Student: The site on this target, a 4Fe-4S ferredoxin from the Asgard group, mixes greasy side chains with positive charges. How can a small binder cover the former while accommodating the latter?

Target: MAFDKNRVNSAILECNVGDKRFQQTRRLLLYGTCLPDRYPEIFEKFSEGRTPIHACLEDLHMDHVGYKLANIIKYSKIEEMTILTIDGSPHCYQLHVLGQDIKRHFAPEVEISHHIIEKGKLYEISYQTITVARHLHRVQKLLEKKGS

Starting binder: GGYYAEQLKQYTQDLVNDLFDKHDDDDEAVNNAVMRFMDIHEYIEKYGPEMSLAEIRRYRREARRIYRAAQ

Folding the sequences together gives this model.
């Protein structure tokens, strides 16, 4: 597999918090590191109008990613963040949890949306779903059944 | 309360994740158990800081009972 220089420059811990790409869009796409290889068409669609950054919490420490992310958001005055992962993986779930922690504790003004891919299909996930457990589509179906 | 209420929330999340890891999404007993855990999550979100230690312990025992019954 050929090395993609742009993918390295989009790795969250390797980014400069003041990178002009953040300020050009003021909209982040935070995605699981493996997602473009698995779902390139969905990735390209979500990248339109957003500055993509990736993390894999299997490899990286959540505290380091969270601190860097909070600084990117504040320094570059990010207005919106979209979080896109596969469903079910504990490490991908933790990215969604991190987004909610950022919203709750550091940047309540930022609009955050959550999206997952389950069995090749794309779903938007509510924050209420994220608080319950991983396997977010399965949780969301039960939450919707409860609330009608 | 608030610290122990957050621990209760984490405990119930761990139980739901374990049930999902072990059971398919068409398991009616598991699905019913998870919906009961969702009621607990909602209560903690609303009242967690005000929950007494005795109330937290009662919910923890209830969560364990729900989990064991769904196994």
């Amino acid at each position: 597999m050929a090395f993609d220089k742009n993918r390295v420059n989009s790795a969250i811990l390797e980014c400069n918090v003041g990178d002009k790409r953040f300020q050009q869009t003021r909209r982040l796409l935070l995605y699981g590191t493996c997602l473009p290889d698995r779902y390139p068409e969905i990735f390209e669609k979500f990248s339109e109008g957003r500055t993509p950054i990736h993390a894999c919490l299997e490899d990286l420490h959540m505290d380091h990613v969270g601190y860097k992310l909070a600084n990117i958001i504040k320094y570059s005055k990010i207005e919106e963040m979209t979080i896109l992962t596969i469903d079910g993986s504990p490490h991908c779930y933790q990215l969604h949890v991190l987004g909610q922690d950022i919203k709750r504790h550091f940047a309540p003004e930022v609009e955050i949306s959550h999206h997952i891919i389950e069995k090749g299909k794309l779903y938007e996930i509510s924050y209420q779903t994220i608080t319950v457990a991983r396997h977010l589509h399965r949780v969301q179906k039960l939450l919707e059944k409860k609330g009608s | 309360g608030g610290y122990y209420a957050e621990q209760l929330k984490q405990y119930t999340q761990d139980l739901v994740n374990d049930l999902f890891d072990k059971h398919d999404d068409d398991d009616e007993a598991v699905n019913n158990a998870v919906m009961r855990f969702m009621d607990i999550h909602e209560y903690i979100e609303k009242y967690g800081p005000e929950m007494s230690l005795a109330e937290i312990r009662r919910y923890r025992r209830e969560a364990r009972r729900i989990y064991r019954a769904a196994q």

Tutor: Ours offers two helices and a connecting loop. Every structure and every gain, loss or tie we discuss is a computed estimate, not a measurement. Positions up to 71 here are the binder's, and higher numbers are the target's.

Student: D39, in helix 2, forms a salt bridge with K146. Would D to E at position 39 make the binder better?

Tutor: Probably not; it looks worse. E39 hardly reaches K146, and M35 and M38 lose that lysine too. The charge is unchanged, so the extra length seems to be the trouble.

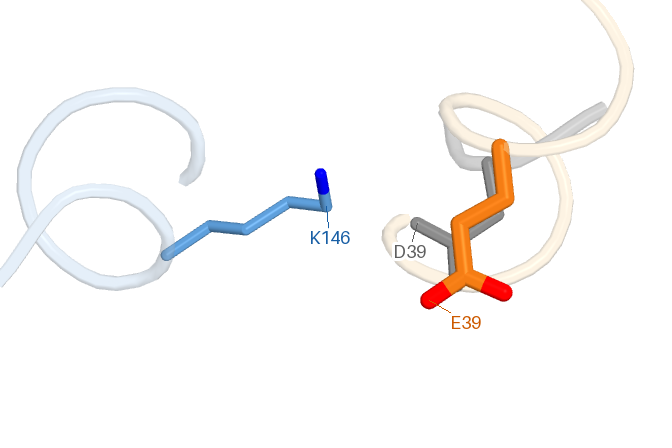
D to E at position 39 beside K146, with the old side chain gray, the new one orange and target residues blue. Throughout, dashed lines are the polar contacts of just the one model drawn; the text follows the consensus of the predictions, so the two can differ.

Student: The loop's D25 rests on R138 and pairs with K141, while V30 grazes R138. Do D to S at position 25 and V to K at position 30 strengthen binding?

Tutor: No, predicted binding weakens sharply, with no reliable placement. Removing an acid and adding a base near positive residues may hurt, but either edit could be responsible.

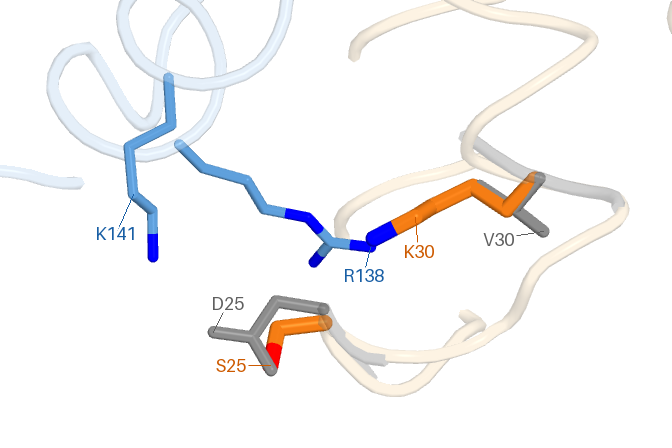
D to S at position 25 and V to K at position 30, overlaid on the earlier pose near R138 and K141.

Student: N31 lies against L142. Should I expect N to W at position 31 to leave binding intact, or change it?

Tutor: Expect a change, much for the worse. No convincing pose emerges, perhaps because tryptophan is too bulky here.

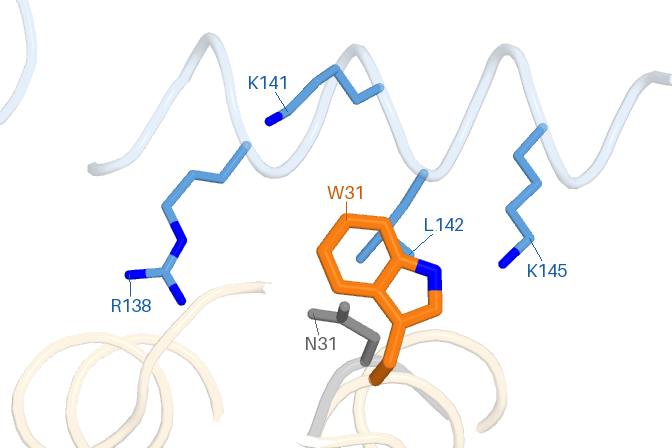
N to W at position 31, with R138, K141, L142 and K145.

Student: D21, in helix 1, pairs with R134 and hydrogen-bonds to H135. Would D to N at position 21 tighten or loosen the grip?

Tutor: Loosen it greatly, by prediction, leaving the pose uncertain. Asparagine is similar in size but neutral, which suggests the charge matters.

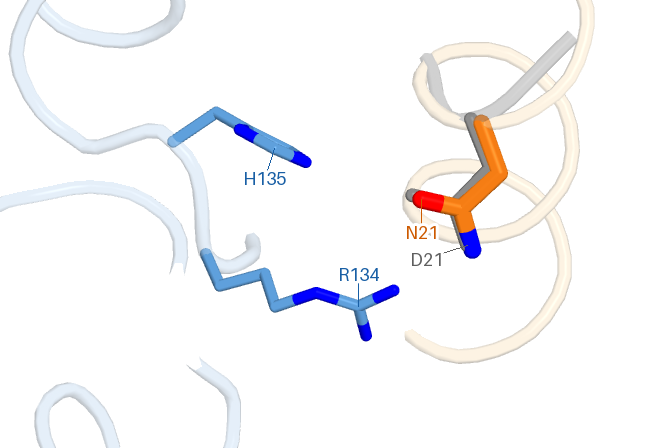
D to N at position 21, overlaid on the earlier pose near R134 and H135.

Student: H23 and D24 hydrogen-bond to R138 through their backbones. Would H to N at position 23 with D to A at position 24 improve things?

Tutor: Probably not; the variant looks far worse and has no dependable pose. One or both side chains may hold the loop in shape for those bonds.

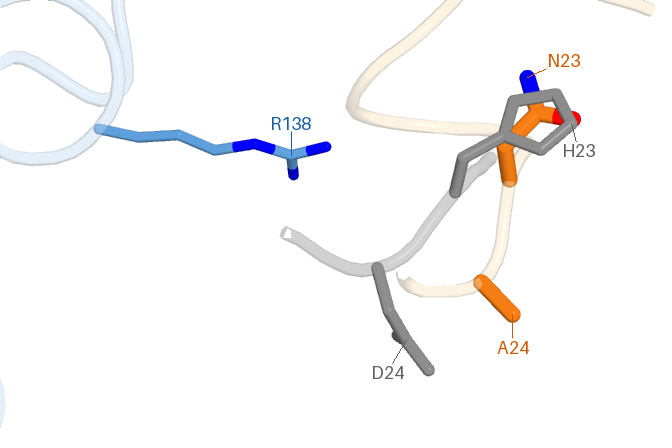
H to N at position 23 and D to A at position 24, overlaid on the earlier pose near R138.

Student: Back to K146's partner: does D to G at position 39 bring stronger binding?

Tutor: No, computed binding falls steeply, and the placement becomes doubtful. Glycine cannot form the salt bridge and may also destabilize the helix.

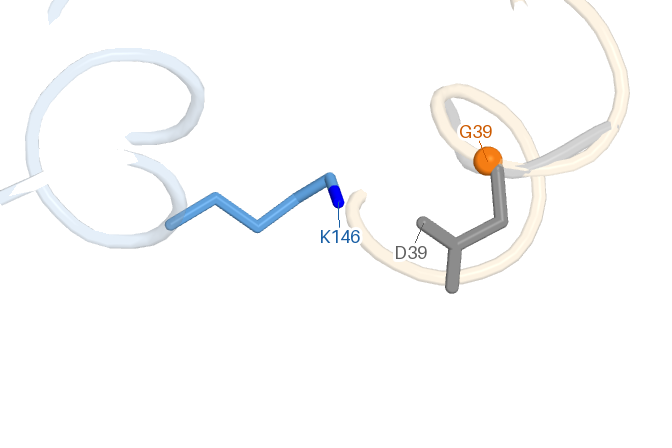
D to G at position 39, overlaid on the earlier pose near K146.

Student: F20 touches H135, R138, V139 and L142, and D25 pairs with K141. Would F to M at position 20 with D to Y at position 25 preserve binding or alter it?

Tutor: Alter it, much for the worse, in the prediction. Without a trustworthy pose, the contacts cannot say which edit is responsible.

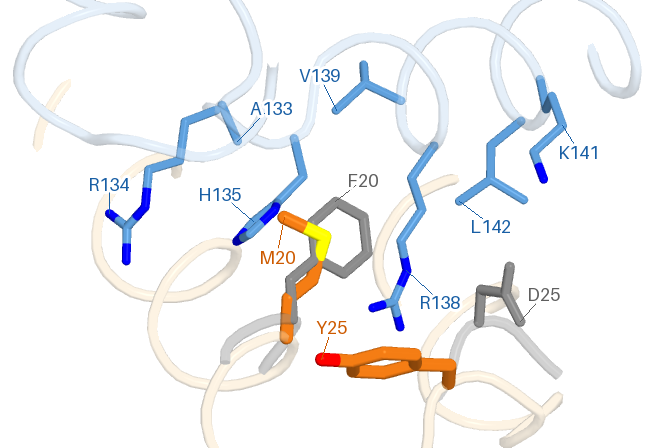
F to M at position 20 and D to Y at position 25, overlaid on the earlier pose near H135, R138 and K141.

Student: V16 sits against A133. Would V to I at position 16 firm up the hold or relax it?

Tutor: Likely firm it up, so this becomes the working design. I16 still touches A133; its extra carbon may fill the space better or favor the helix.

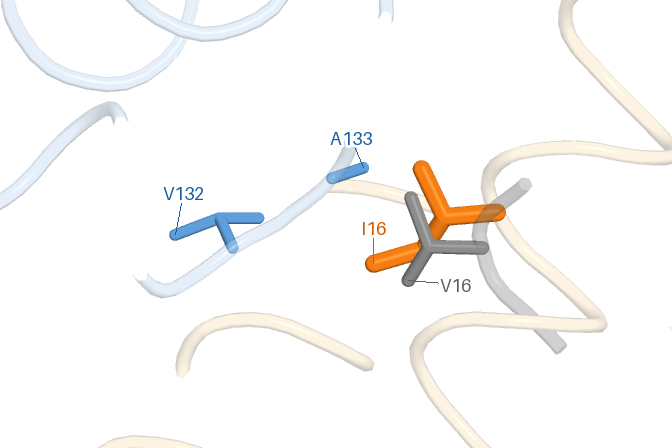
V to I at position 16, with V132 and A133.

Student: N17 hydrogen-bonds to R134's backbone, and F20 now covers H135, R138 and L142. Would N to Y at position 17 with F to Q at position 20 help?

Tutor: Probably not; it looks far worse, with no settled pose. Tyrosine could break the hydrogen bond, or polar glutamine could suit the patch poorly.

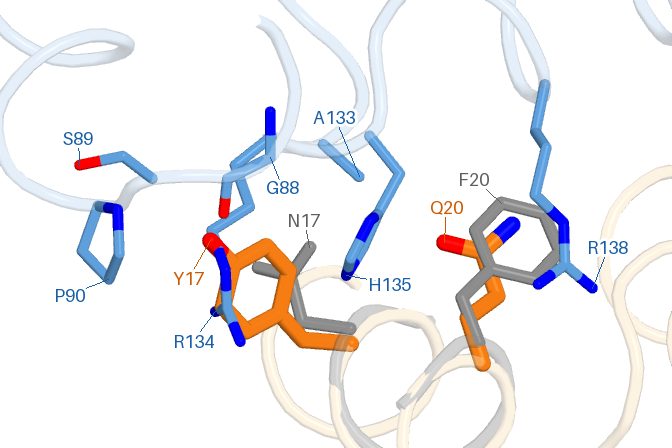
N to Y at position 17 and F to Q at position 20, overlaid on the earlier pose near R134, H135 and R138.

Student: F20 has those same partners, and A29 has no steady one. Do F to M at position 20 and A to E at position 29 give stronger binding?

Tutor: Yes, stronger binding is predicted, and both join the working design. M20 trades L142 for V139, keeping H135 and its backbone bond to R138. E29 makes no lasting contact, though its charge might suit this positive site. This variant alone cannot divide the credit.

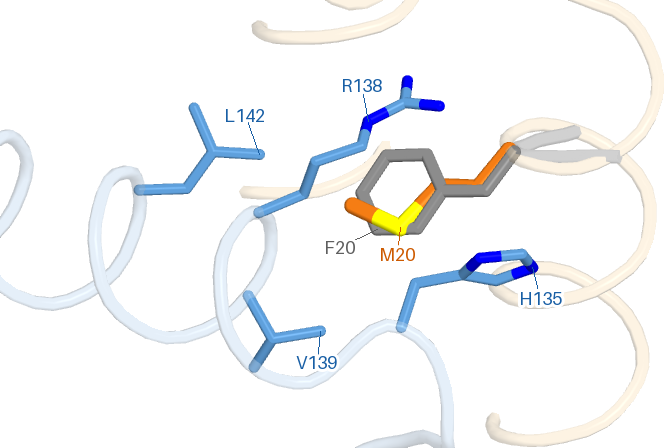
F to M at position 20, with H135, R138, V139 and L142.

Student: N17 holds R134's backbone, and M35 lies along K145 and K146. Should I expect N to W at position 17 with M to F at position 35 to change binding?

Tutor: Yes, expect it to be far worse, with no credible placement. Either ring might crowd the interface.

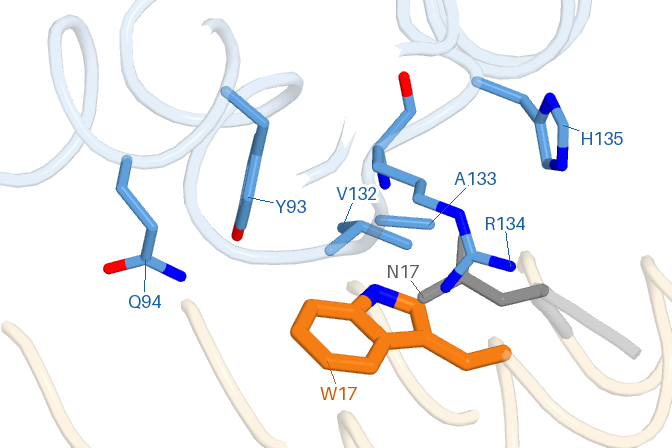
N to W at position 17, with A133, R134 and H135 among the surrounding residues.

Student: Would M to Y at position 35 alone, beside those lysines, tighten or loosen the grip?

Tutor: Neither, likely, so M35 stays. Y35 touches L142 and K146, while Q13 loses V132 and E28 loses a salt bridge to K145. A ring seems tolerable here, casting suspicion on W17 in the previous variant.

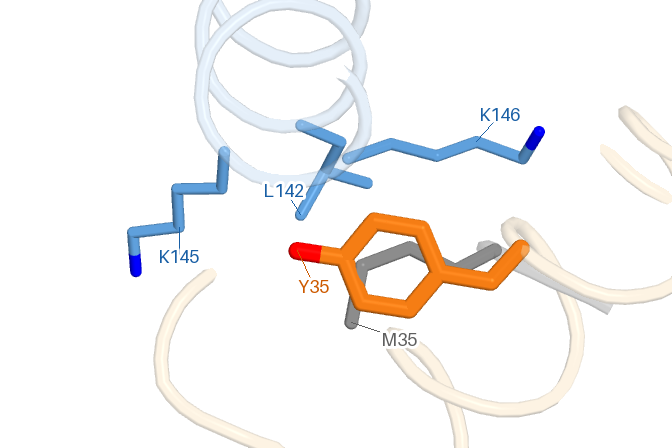
M to Y at position 35, with L142, K145 and K146.

Student: I16 touches A133, and N17 bonds to R134. Would I to M at position 16 with N to R at position 17 make a better binder?

Tutor: Probably not; it looks far worse, and its pose is unresolved. Arginine beside R134 may be repelled. Every replacement of N17 so far fares badly, though always alongside another edit.

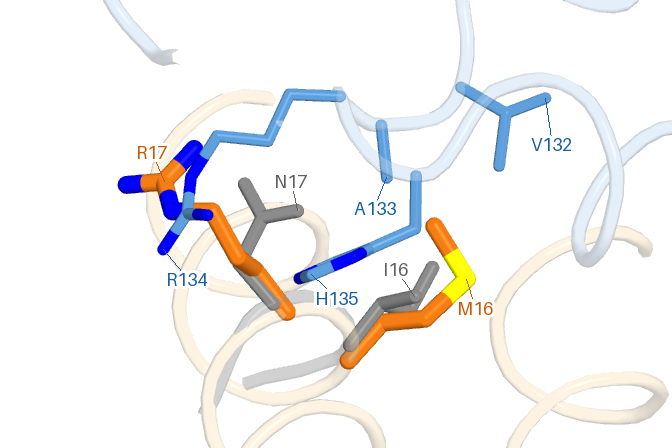
I to M at position 16 and N to R at position 17, overlaid on the earlier pose near A133 and R134.

Student: M20 touches H135, R138 and V139, and N31 touches L142. Do M to F at position 20 and N to E at position 31 strengthen binding?

Tutor: No, modelled binding weakens. F20 swaps V139 for L142. E31 keeps L142 and pairs with K145, and D25 gains a salt bridge to R138, but E28 loses K145. New charge pairs evidently guarantee nothing.

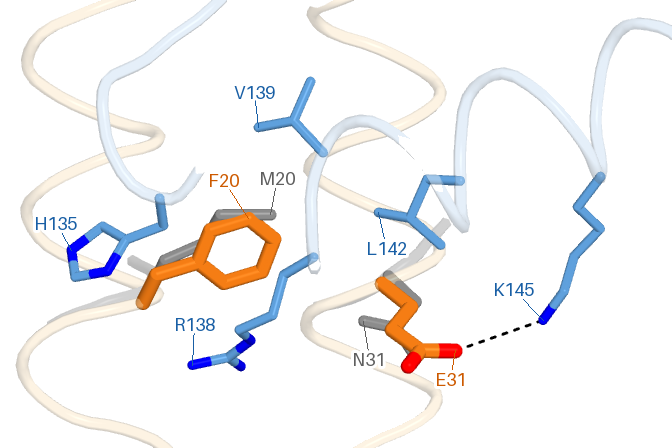
M to F at position 20 and N to E at position 31, with R138, V139, L142 and K145.

Student: Q13 touches V132 and hydrogen-bonds to the backbones of T131 and V132; E42 pairs with K146. Would Q to M at position 13 with E to Q at position 42 leave binding intact?

Tutor: Yes, about intact by prediction, and neither is kept. M13 retains only the packing on V132, and Q42 scarcely meets K146. The lost bonds seem dispensable, unless the edits offset each other.

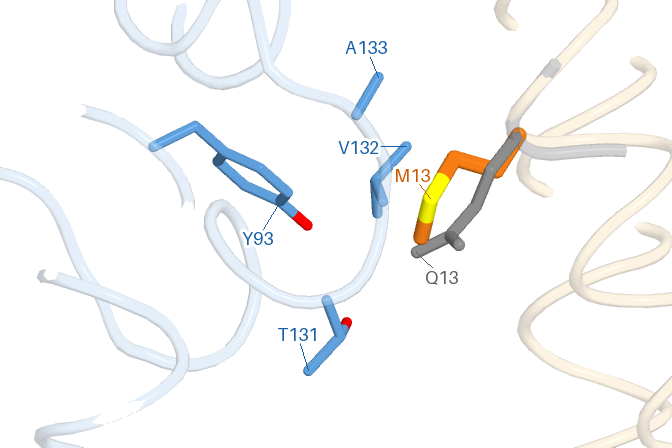
Q to M at position 13, with Y93, T131, V132 and A133.

Student: Would M to F at position 20 alone, replacing the methionine on V139, tighten or loosen the hold?

Tutor: Likely loosen it. F20 again touches L142 instead of V139. With E29 unchanged, this isolates a preference for methionine, perhaps because it bends to fit. It also points toward Y25 as the problem in that earlier pairing.

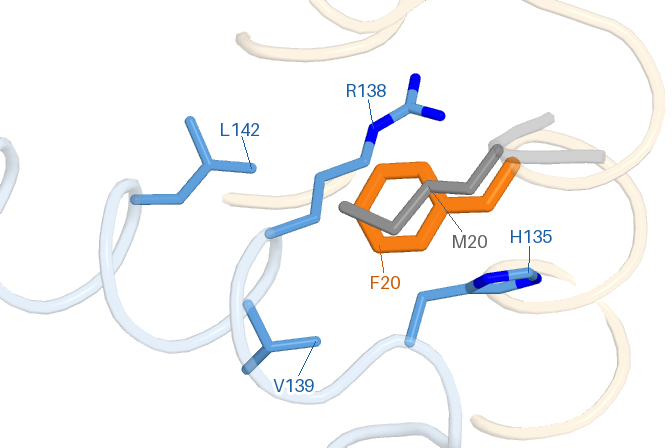
M to F at position 20, with H135, R138, V139 and L142.

Student: Q13 still bonds to T131 and V132. Would Q to G at position 13 improve the binder?

Tutor: Probably, yes, and it enters the working design. G13 only brushes V132 and A133, but H41 gains a hydrogen bond to T131. Removing the side chain may let the target settle closer to helix 2.

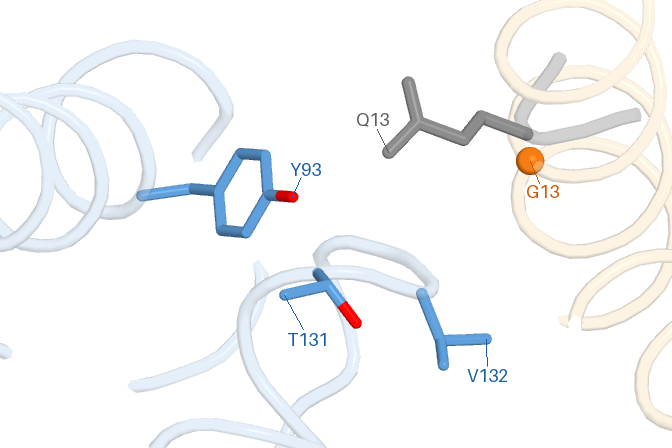
Q to G at position 13, with Y93, T131 and V132.

Student: D25 still touches R138 and pairs with K141. Does D to A at position 25 bring stronger binding?

Tutor: No; predicted binding roughly matches the working design, which keeps D25. A25 retains R138 without the salt bridge, so that bridge seems optional. The earlier serine variant may therefore have suffered from K30, though its background differed.

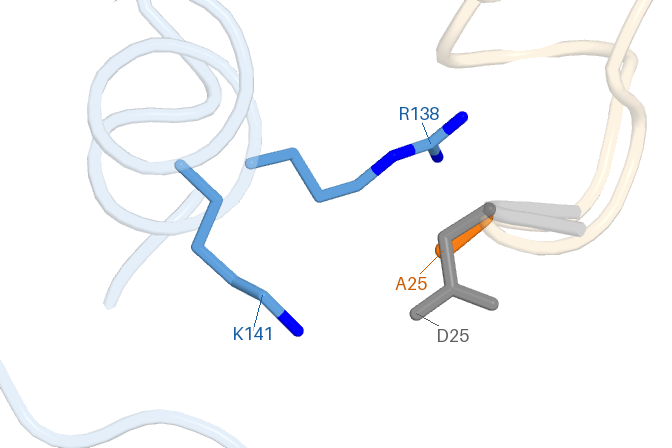
D to A at position 25, with R138 and K141.

Student: Which design comes out best overall?

Tutor: The one carrying G13, I16, M20 and E29. It is predicted to bind far better than the start, with a confidently modelled interface.

Final binder: GGYYAEQLKQYTGDLINDLMDKHDDDDEEVNNAVMRFMDIHEYIEKYGPEMSLAEIRRYRREARRIYRAAQ

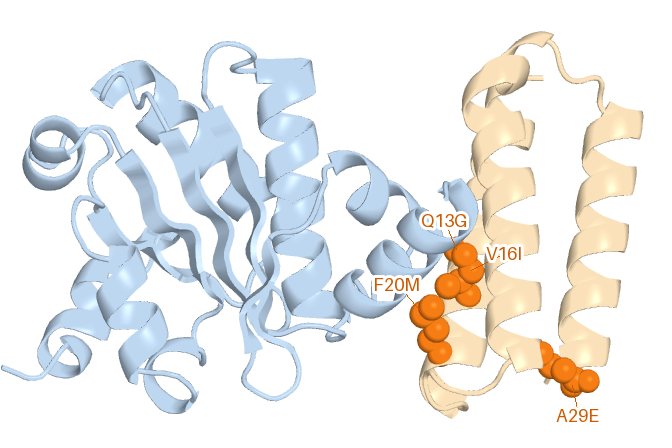
The final complex, with the target pale blue, the binder pale orange and side chains that differ from the start as orange spheres.

Student: So what does this target want from a binder?

Tutor: The predictions favor nonpolar packing edged with well-placed acids. That means isoleucine at 16 against A133, methionine at 20 against H135, R138 and V139, and short acids at 21 for R134 and 39 for K146. V34 and M38 cover the greasy face around L142, though neither is varied here. Glycine at 13 is favored, apparently letting H41 bond to T131.

They also support keeping N17 and the loop's H23 and D24, on evidence from paired edits only. Position 25 tolerates alanine, and 35 tolerates tyrosine. Avoid tryptophan at 31, neutralizing D21, and lengthening or removing D39's side chain, and be wary of bulk at 17 or 25 and of added positive charge near this already positive site.